Substitutions in an antibody Fv modelled against a Fur family regulator

The starting design was an antibody Fv lying across a helical patch and neighbouring strands of the Fur family iron response transcriptional regulator from Novispirillum itersonii. All structures and binding outcomes here were predicted by computer, not measured.

Target: MPLPALPVGQPIAAFLRRHNIKPSRQRLAILKTLQETNGSHITPEAFHRNLTAAGHGLSVGTVYNTLNQLTEAGLLRRLVYQDRHWFSLDPARRLHVFNETSGHLEDIPLPGMADLPTVDSPPGYEVTDVDVFVRVRIRR

Starting design: VH: QVQLVQSGAEVKKPGASVKVSCKASGYIFEEYYIHWVRQAPGQGLEWIGKIFPVPRETHFNQKFEDRATLTVDRSTSTVYMELSSLRSEDTAVYYCAKSSGGGLDYWGQGTTVTVSS VL: DIQMTQSPSSLSASVGDRVTITCRTSGNIGGELAWYQQKPGKAPKLLIYNADRLADAVPSRFSGSGSGTDYTLTISSLQPEDFATYYCQHADNYTSTFGGGTKVEIK

The predicted pose of the binder on its target:
């Protein structure tokens, strides 16, 4: 199963139109930068720095609005952890590693980790989502 | 440099409302929660609630849910805390504070609200 | 809702003493706990976050420890500027609660 929901081998403009997002130069730059991002989680501040480093002078507001549009379209997933919001580039991902040394969600391999546990709905309730957060730190 | 600057002291009568502002600068306003915390004279810290600016998301201490409102003006990077139906026990210093993700790393200077007849 | 019980409510100590303040929670908070210092007339200052991580520009004589429901702030050698009130705080994704505070006074 391909990990990212973002386009691979397709024109970004056609992809945006399929998801009812009007293409613009700014949105194309954001999508291209997302495709080039190492790791599956971003914050808007770090992502804005990456856009700037790639030569795109976009406002933070434009970045936020586009990331929210992509989330509403199901192409990104917002997570709340450690009193912060994160955007996941893989909306299907349910296992997350938080590096306490860096303060970031990172793609650190977990040896011996198999499948996520199955969660049955409690009587009278519906399970809407399951996320597992594993905290790690650099060993001293 | 991160800075949170709050509006000035307020004197209110019981039953009135107060609206305290908190202007943020020096960081990306849209990325972090702003928390509101109060401290009555001689008392400890009491958490009121928090707001995430965009999309707007609010959470409150149950004690304040019916009387407190948090709003944001994104264009001025300002958060507002409004407390209605004021009572004498609402007399306190009200602080806004920025979350770092693990704690409240920058605090406003505080706004004294006095409720007296 | 998580209840926070901070002890002691006050203590007296001398410069150079080792000071220990505890914070007990009503349920497991998984290390999502911060410590603050507050001096009279001033806003609180973050000392420790995530139970044991020292905040920027905080002297290394401050340390945090604990897990589950029991957390501790330690000042290894009390300095004159450390006389203040200390608060623990728990925050999850939705709510937050402060402990009742511990006033540290000069003996």
């Amino acid at each position: 199963m391909p990990l990212p929901a973002l386009p691979v081998g397709q024109p970004i403009a056609a992809f945006l139109r399929r998801h009812n997002i009007k293409p613009s130069r700014q949105r194309l730059a954001i999508l291209k930068t997302l495709q080039e991002t190492n790791g599956s989680h971003i914050t808007p501040e770090a992502f804005h720095r990456n856009l700037t480093a790639a030569g795109h002078g976009l406002s933070v507001g434009t970045v936020y609005n586009t990331l929210n549009q992509l989330t509403e379209a199901g192409l990104l997933r917002r997570l709340v952890y450690q009193d912060r919001h994160w955007f996941s580039l893989d909306p299907a991902r349910r296992l997350h590693v938080f590096n306490e040394t860096s303060g970031h969600l990172e793609d650190i391999p977990l040896p011996g980790m198999a499948d996520l546990p199955t969660v049955d709905s409690p009587p009278g309730y519906e399970v809407t989502d399951v996320d597992v957060f594993v905290r790690v730190r650099i060993r001293r | 440099q991160v800075q949170l600057v709050q509006s000035g002291a307020e004197v209110k009568k019981p039953g009135a409302s107060v609206k305290v502002s908190c202007k943020a600068s020096g960081y990306i306003f849209e990325e972090y929660y702003i928390h509101w915390v109060r401290q009555a004279p001689g008392q400890g810290l009491e958490w009121i609630g928090k707001i995430f600016p965009v999309p707007r998301e609010t959470h409150f201490n149950q004690k304040f849910e019916d009387r407190a409102t948090l709003t944001v003006d994104r264009s001025t990077s300002t958060v507002y805390m409004e407390l209605s139906s004021l009572r004498s026990e609402d007399t306190a210093v009200y602080y806004c504070a920025k979350s770092s993700g693990g704690g409240l790393d920058y605090w406003g200077q505080g706004t004294t609200v006095t409720v007296s007849s | 809702d998580i209840q926070m019980t901070q002890s002691p409510s006050s203590l007296s100590a001398s410069v150079g003493d080792r000071v220990t303040i505890t914070c007990r929670t009503s349920g497991n908070i998984g290390g999502e706990l911060a410590w603050y210092q507050q001096k009279p007339g001033k806003a609180p200052k973050l000392l420790i976050y995530n139970a044991d991580r020292l905040a920027d520009a905080v002297p290394s004589r401050f340390s945090g420890s604990g897990s589950g429901t029991d957390y501790t702030l330690t000042i290894s050698s009390l300095q004159p500027e450390d006389f203040a009130t200390y608060y623990c705080q728990h925050a999850d994704n939705y709510t937050s609660t402060f402990g009742g505070g511990t006033k540290v006074e000069i003996k």

Binder residues are marked heavy or light and numbered sequentially along each chain; unmarked residues are the target's. CDR-H1 lay against P44, E45, V60 and Y64, while heavy Y33, H35, K50 and S99 surrounded the target's loop residue D83. The light chain reached V80, R135 and R137. Each trial was made on, and compared with, the best design so far, called the template.

1. Heavy Y32->H + heavy V54->L + heavy G101->A + light N93->P. The tyrosine hydrogen-bonded to E45 and leaned on R84, the asparagine bonded to the V80 backbone, and the other two only grazed the target. The predicted effect was negative. No reliable pose emerged, so the loss of those bonds was only a possible cause.

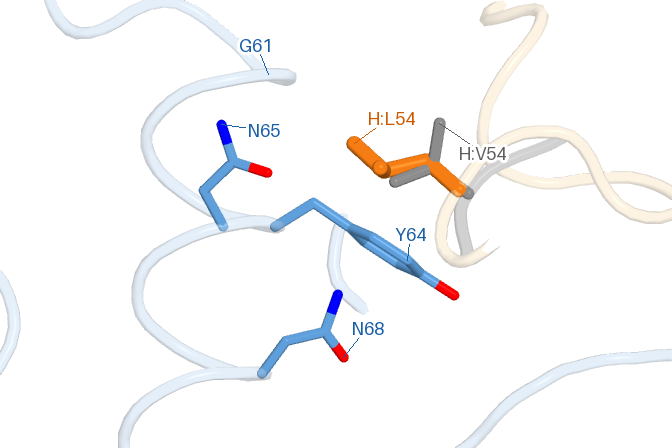
Heavy V54->L near Y64, N65 and N68, with the old side chain gray, the new one orange and target residues blue. In every panel, a dashed line is a polar contact in that particular model; only those that persist from model to model count as bonds in the text.

2. Heavy E31->L + heavy S100->D + heavy G101->I + light E32->N. Heavy E31 bonded to T43 and paired with R84 but sat beside the like-charged E45; the others made marginal contacts. The modelled interaction got stronger, and this became the template. The leucine nestled among P44, E45, V60 and Y64, the aspartate took over the R84 salt bridge, the isoleucine covered Q82, R84 and F98, and the asparagine bonded to Q82 and R135. Relocating the acid and burying more surface probably helped, though no substitution could be credited alone.

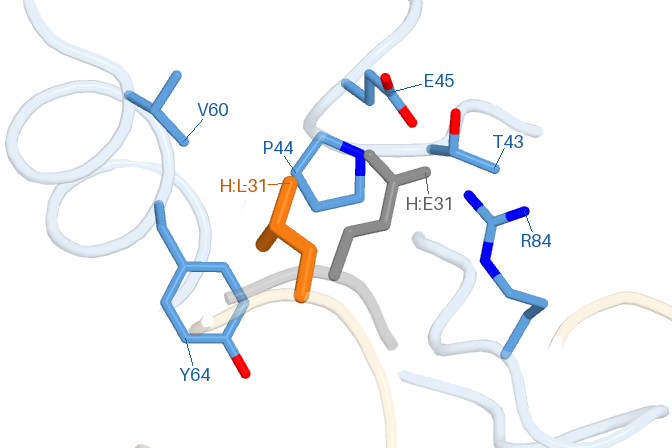
Heavy E31->L among P44, E45, V60, Y64 and R84.

3. Heavy Y33->W + heavy D100->T + light G30->L + light G31->I. The tyrosine touched V80 and D83 and bonded to H85, the aspartate paired with R84, and both glycines adjoined R135. This variant came out far behind in the prediction. It could not be placed with confidence; added bulk and the missing charge were plausible causes.

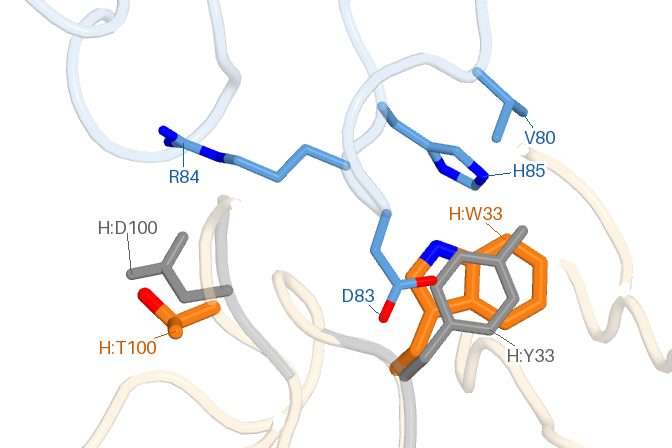
Heavy Y33->W + heavy D100->T beside V80, D83, R84 and H85.

4. Heavy Y32->F + heavy K50->N + heavy F52->Y + light R53->K. The heavy residues engaged E45, D83 and H85 respectively, and the arginine stood near R137. The result was expected to be a much weaker binder. Its pose was uncertain, but phenylalanine lacks a hydroxyl for E45, and asparagine has no charge for D83.

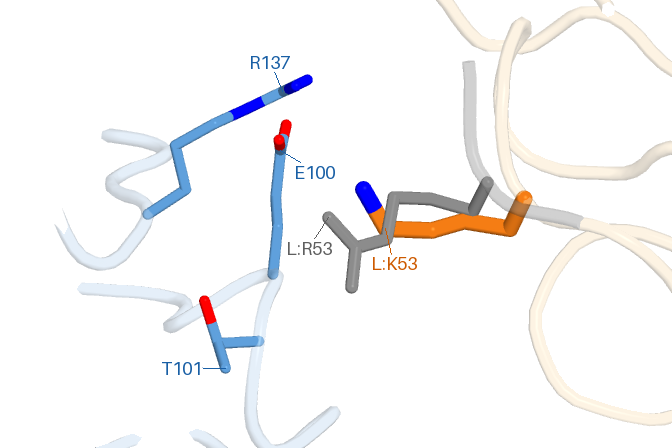
Light R53->K near E100, T101 and R137.

5. Heavy V54->F + light D52->Y. The valine's backbone bonded to Y64, while the aspartate paired with R137 close to the acidic E100. The predicted effect was neutral, and the template stayed. The new rings rested against N65 and R137 respectively, so added surface and relieved repulsion may have offset the lost salt bridge.

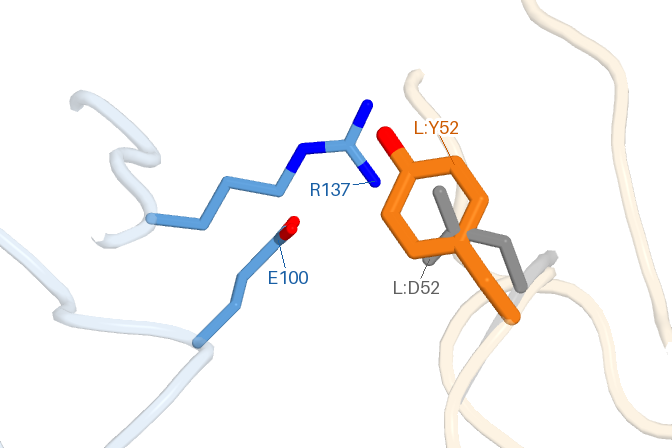
Light D52->Y with E100 and R137.

6. Heavy Y33->Q + heavy F52->N + heavy V54->I + heavy D100->Y. Both aromatics contacted H85, the valine bonded to Y64, and the aspartate held R84. The modelled interaction got much weaker. No dependable complex was obtained, perhaps because two rings and a salt bridge went at once.

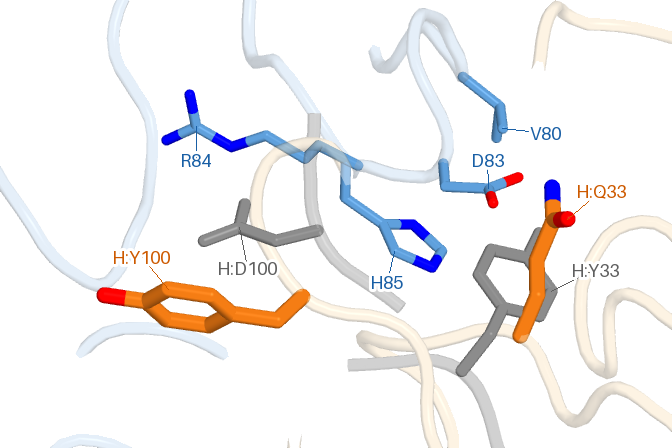
Heavy Y33->Q + heavy D100->Y around V80, D83, R84 and H85.

7. Heavy Y33->Q + heavy D100->T + heavy I101->V + light N32->I. Together the original residues gripped the stretch from Q82 to H85, plus V80, F98 and R135. The set was predicted to be very harmful. Without a trustworthy pose the cause stayed open, although trials 3 and 6 had also replaced both heavy Y33 and heavy D100.

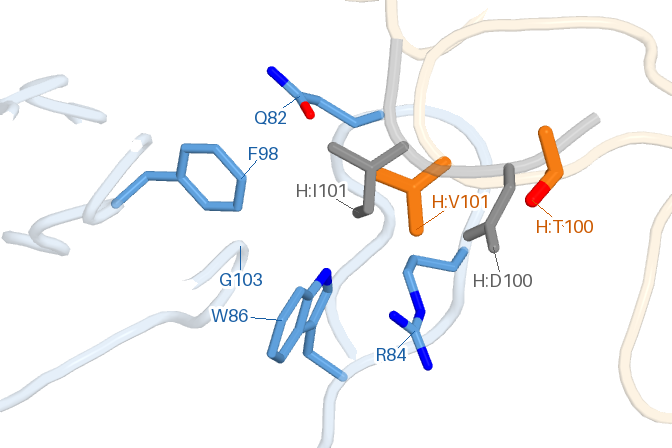
Heavy I101->V + heavy D100->T near Q82, R84 and F98.

8. Heavy K50->H. The lysine formed a salt bridge with D83. Its replacement came out behind in the prediction. Histidine, shorter and mostly uncharged, scarcely reached D83, which suggested that this ion pair mattered in itself.

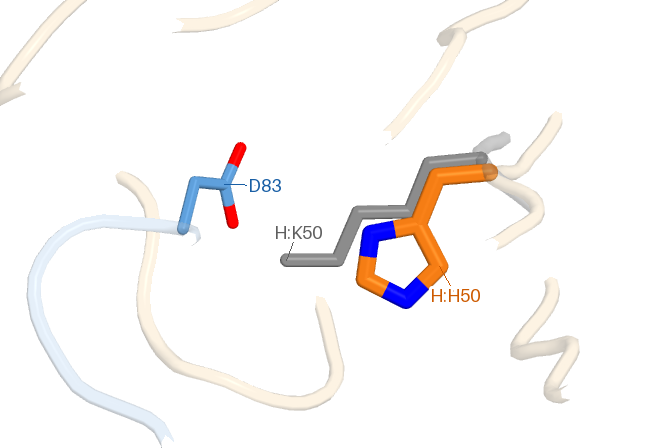
Heavy K50->H opposite D83.

9. Heavy V54->I. The valine met Y64 through a backbone hydrogen bond. The substitution was predicted to be helpful and entered the template. Isoleucine kept the bond and added side-chain contact with Y64, while heavy E57 gained a salt bridge to R78. One extra carbon apparently improved the fit, a benefit presumably swamped in trial 6.

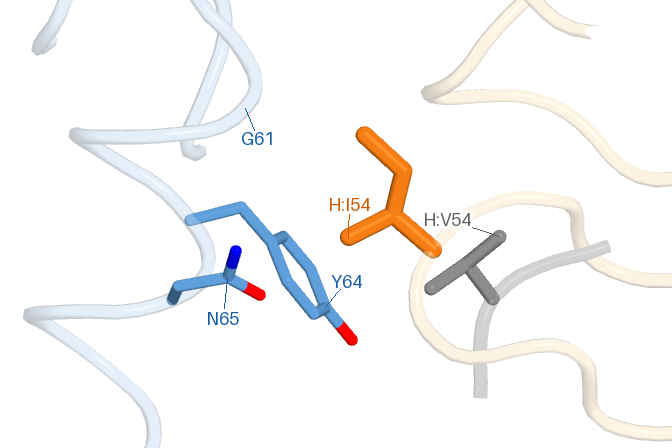
Heavy V54->I beside G61, Y64 and N65.

10. Heavy Y33->F + light G31->R. The tyrosine lay against D83 and H85, hydrogen-bonding to the latter, and the glycine skimmed R135. The modelled interaction weakened. Phenylalanine kept only the D83 contact, and the arginine put positive charge near R137; either could have been responsible.

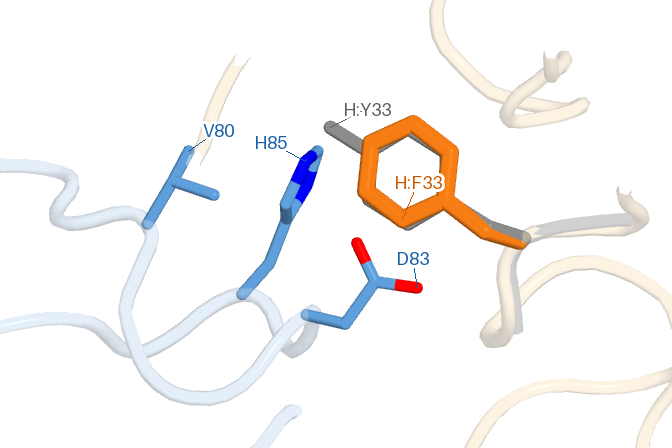
Heavy Y33->F with V80, D83 and H85.

11. Heavy E30->D + heavy P55->I. The glutamate had no consistent partner, and the proline rested on Y64. This pair came out ahead in the prediction and was carried forward. The aspartate brushed V60 and the isoleucine still touched Y64, so the contacts did not explain the gain.

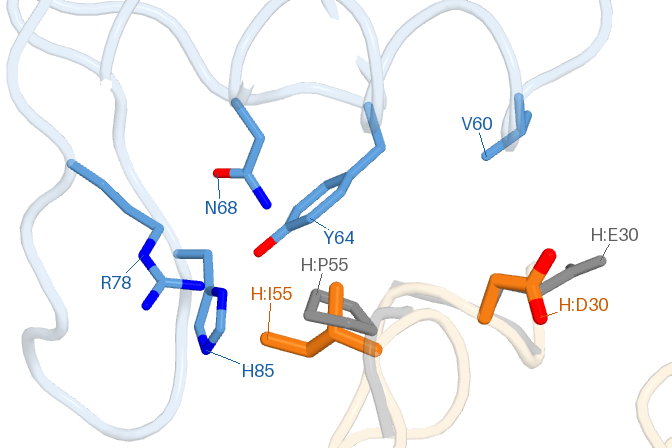
Heavy P55->I + heavy E30->D near V60, Y64, N68 and R78.

12. Heavy H35->R + light N93->L. The histidine hydrogen-bonded to D83, and the asparagine to the V80 backbone. The pair was predicted to be harmless but no better, and was not kept. Arginine made a salt bridge with D83, while leucine touched V80 without the bond. A gain and a loss may have cancelled.

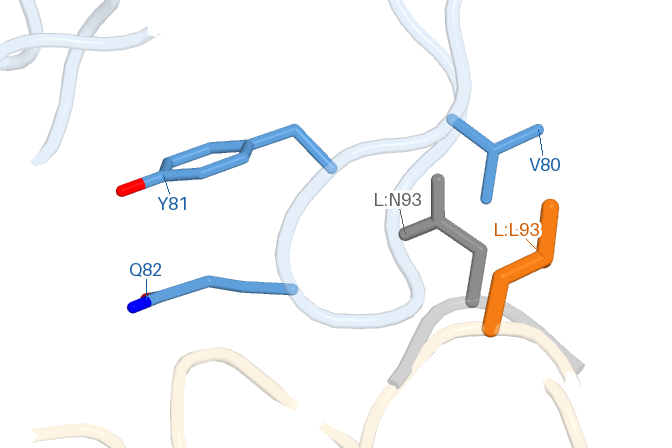
Light N93->L alongside V80, Y81 and Q82.

13. Light G31->N. The glycine made only glancing contact with R135. The modelled interaction was essentially unchanged, and the template stood. Asparagine engaged R135 no further, suggesting room here but little to gain.

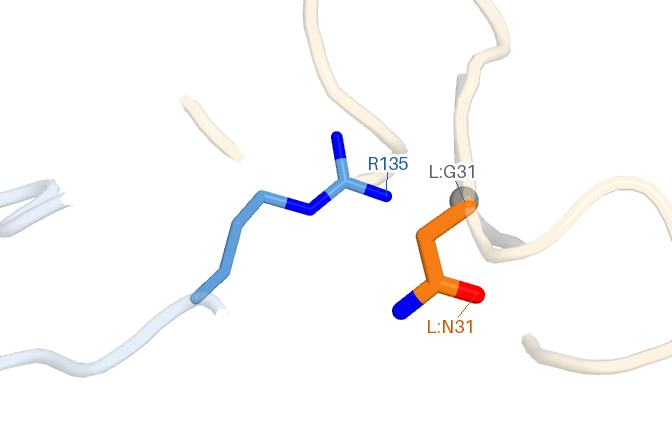
Light G31->N next to R135.

14. Heavy L31->F + heavy I55->A + heavy I101->G + light R53->S. The first two shared Y64, heavy I101 covered Q82, R84 and F98, and the arginine bonded to the E100 backbone. The variant was expected to be a weaker binder. Alanine still reached Y64 but phenylalanine did not, glycine gave up most of the isoleucine's contact, and serine found no lasting partner. The loss of packing at several sites probably added up.

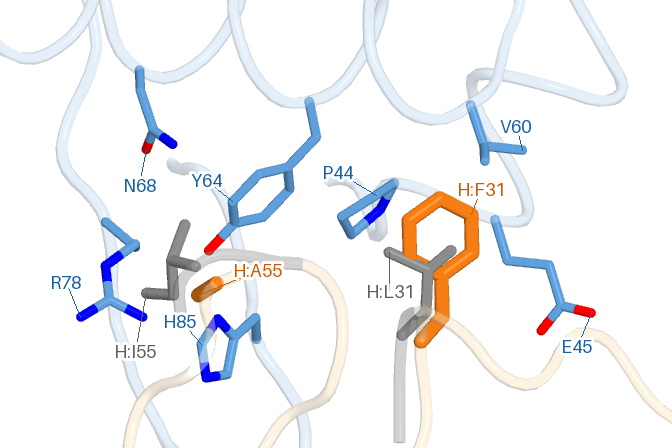
Heavy L31->F + heavy I55->A among P44, E45, V60 and Y64.

15. Heavy F52->L + light G30->W + light N50->Q + light N93->M. The phenylalanine spanned Y64 and H85, and the light residues hydrogen-bonded to R135, Q82 and V80 respectively. The predicted effect was strongly negative. Tryptophan preserved the backbone bond to R135, but the other two bonds disappeared and leucine lost Y64, which together likely accounted for the drop.

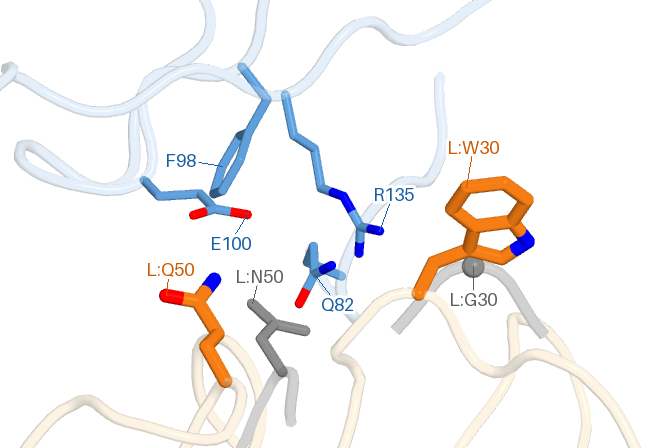
Light N50->Q + light G30->W near Q82, F98, E100 and R135.

16. Heavy F52->L + light G31->S. The ring touched Y64 and H85, while the glycine lay at the edge of R135. The design fell behind in the prediction. Leucine again retained only H85, and heavy Y33 lost its packing against that histidine. Since light position 31 had tolerated asparagine, the missing ring was the likelier cause.

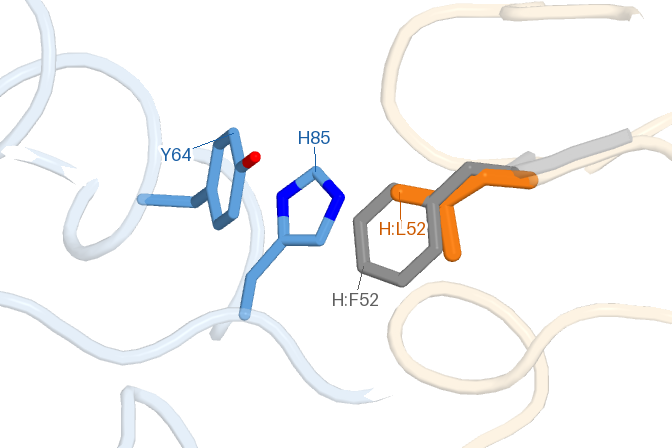
Heavy F52->L with Y64 and H85.

17. Heavy I28->K + heavy L31->F + heavy Y32->N + light N50->D. All three heavy residues contacted E45, and the light asparagine bonded to Q82. A much weaker binder was expected from this combination. Lysine lost V60, phenylalanine lost Y64, and heavy N32 disengaged. The aspartate traded Q82 for a salt bridge with R135, seemingly too little to compensate for a loosened CDR-H1.

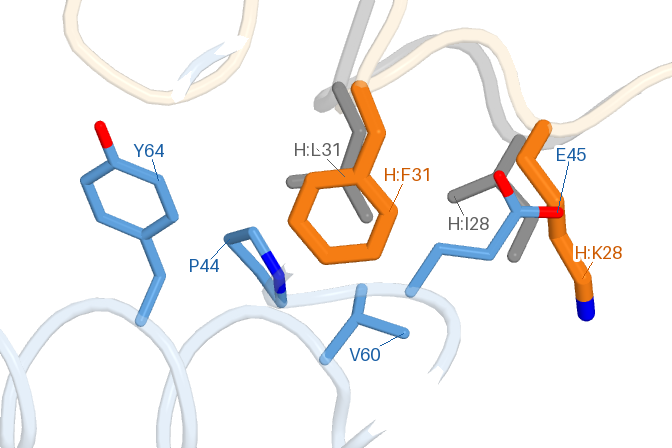
Heavy L31->F + heavy I28->K against P44, E45, V60 and Y64.

The best design was the template from trial 11, carrying heavy E30->D + heavy E31->L + heavy V54->I + heavy P55->I + heavy S100->D + heavy G101->I + light E32->N. It came out far ahead of the start in the prediction, with a confidently modelled interface.

Final design: VH: QVQLVQSGAEVKKPGASVKVSCKASGYIFDLYYIHWVRQAPGQGLEWIGKIFPIIRETHFNQKFEDRATLTVDRSTSTVYMELSSLRSEDTAVYYCAKSDIGGLDYWGQGTTVTVSS VL: DIQMTQSPSSLSASVGDRVTITCRTSGNIGGNLAWYQQKPGKAPKLLIYNADRLADAVPSRFSGSGSGTDYTLTISSLQPEDFATYYCQHADNYTSTFGGGTKVEIK

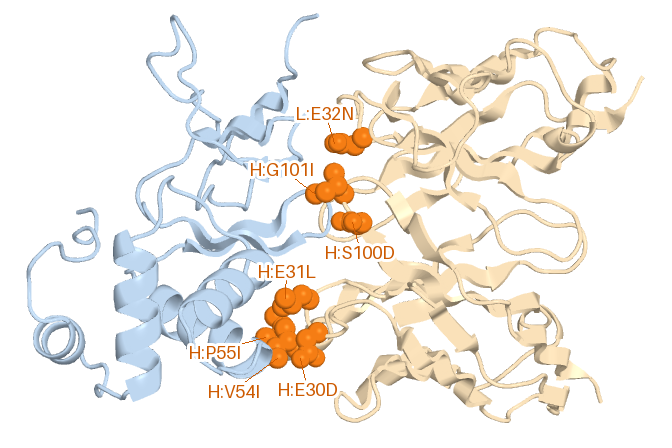
The final complex, with the target pale blue, the binder pale orange and side chains that differ from the start as orange spheres.

Over the helical patch around V60 and Y64, the predictions favored branched aliphatic side chains at heavy 28, 31, 54 and 55, with heavy F52 bridging to H85 and heavy Y32 bonding to E45. Of the retained substitutions, only heavy V54->I was tested alone. Around Q82 to H85 they favored matched polar partners: heavy K50, H35 and S99 for the target's D83, heavy D100 for R84, heavy Y33 for H85 and light N50 for Q82, with heavy I101 supplying hydrophobic bulk against F98. Light G30 and light N32 provided hydrogen bonds to R135, while light 31, 52 and 93 showed some latitude. The predictions disfavored histidine at heavy 50, and combinations that replaced the interface aromatics, removed the acid facing R84, put phenylalanine at heavy 31 or added an arginine near R137.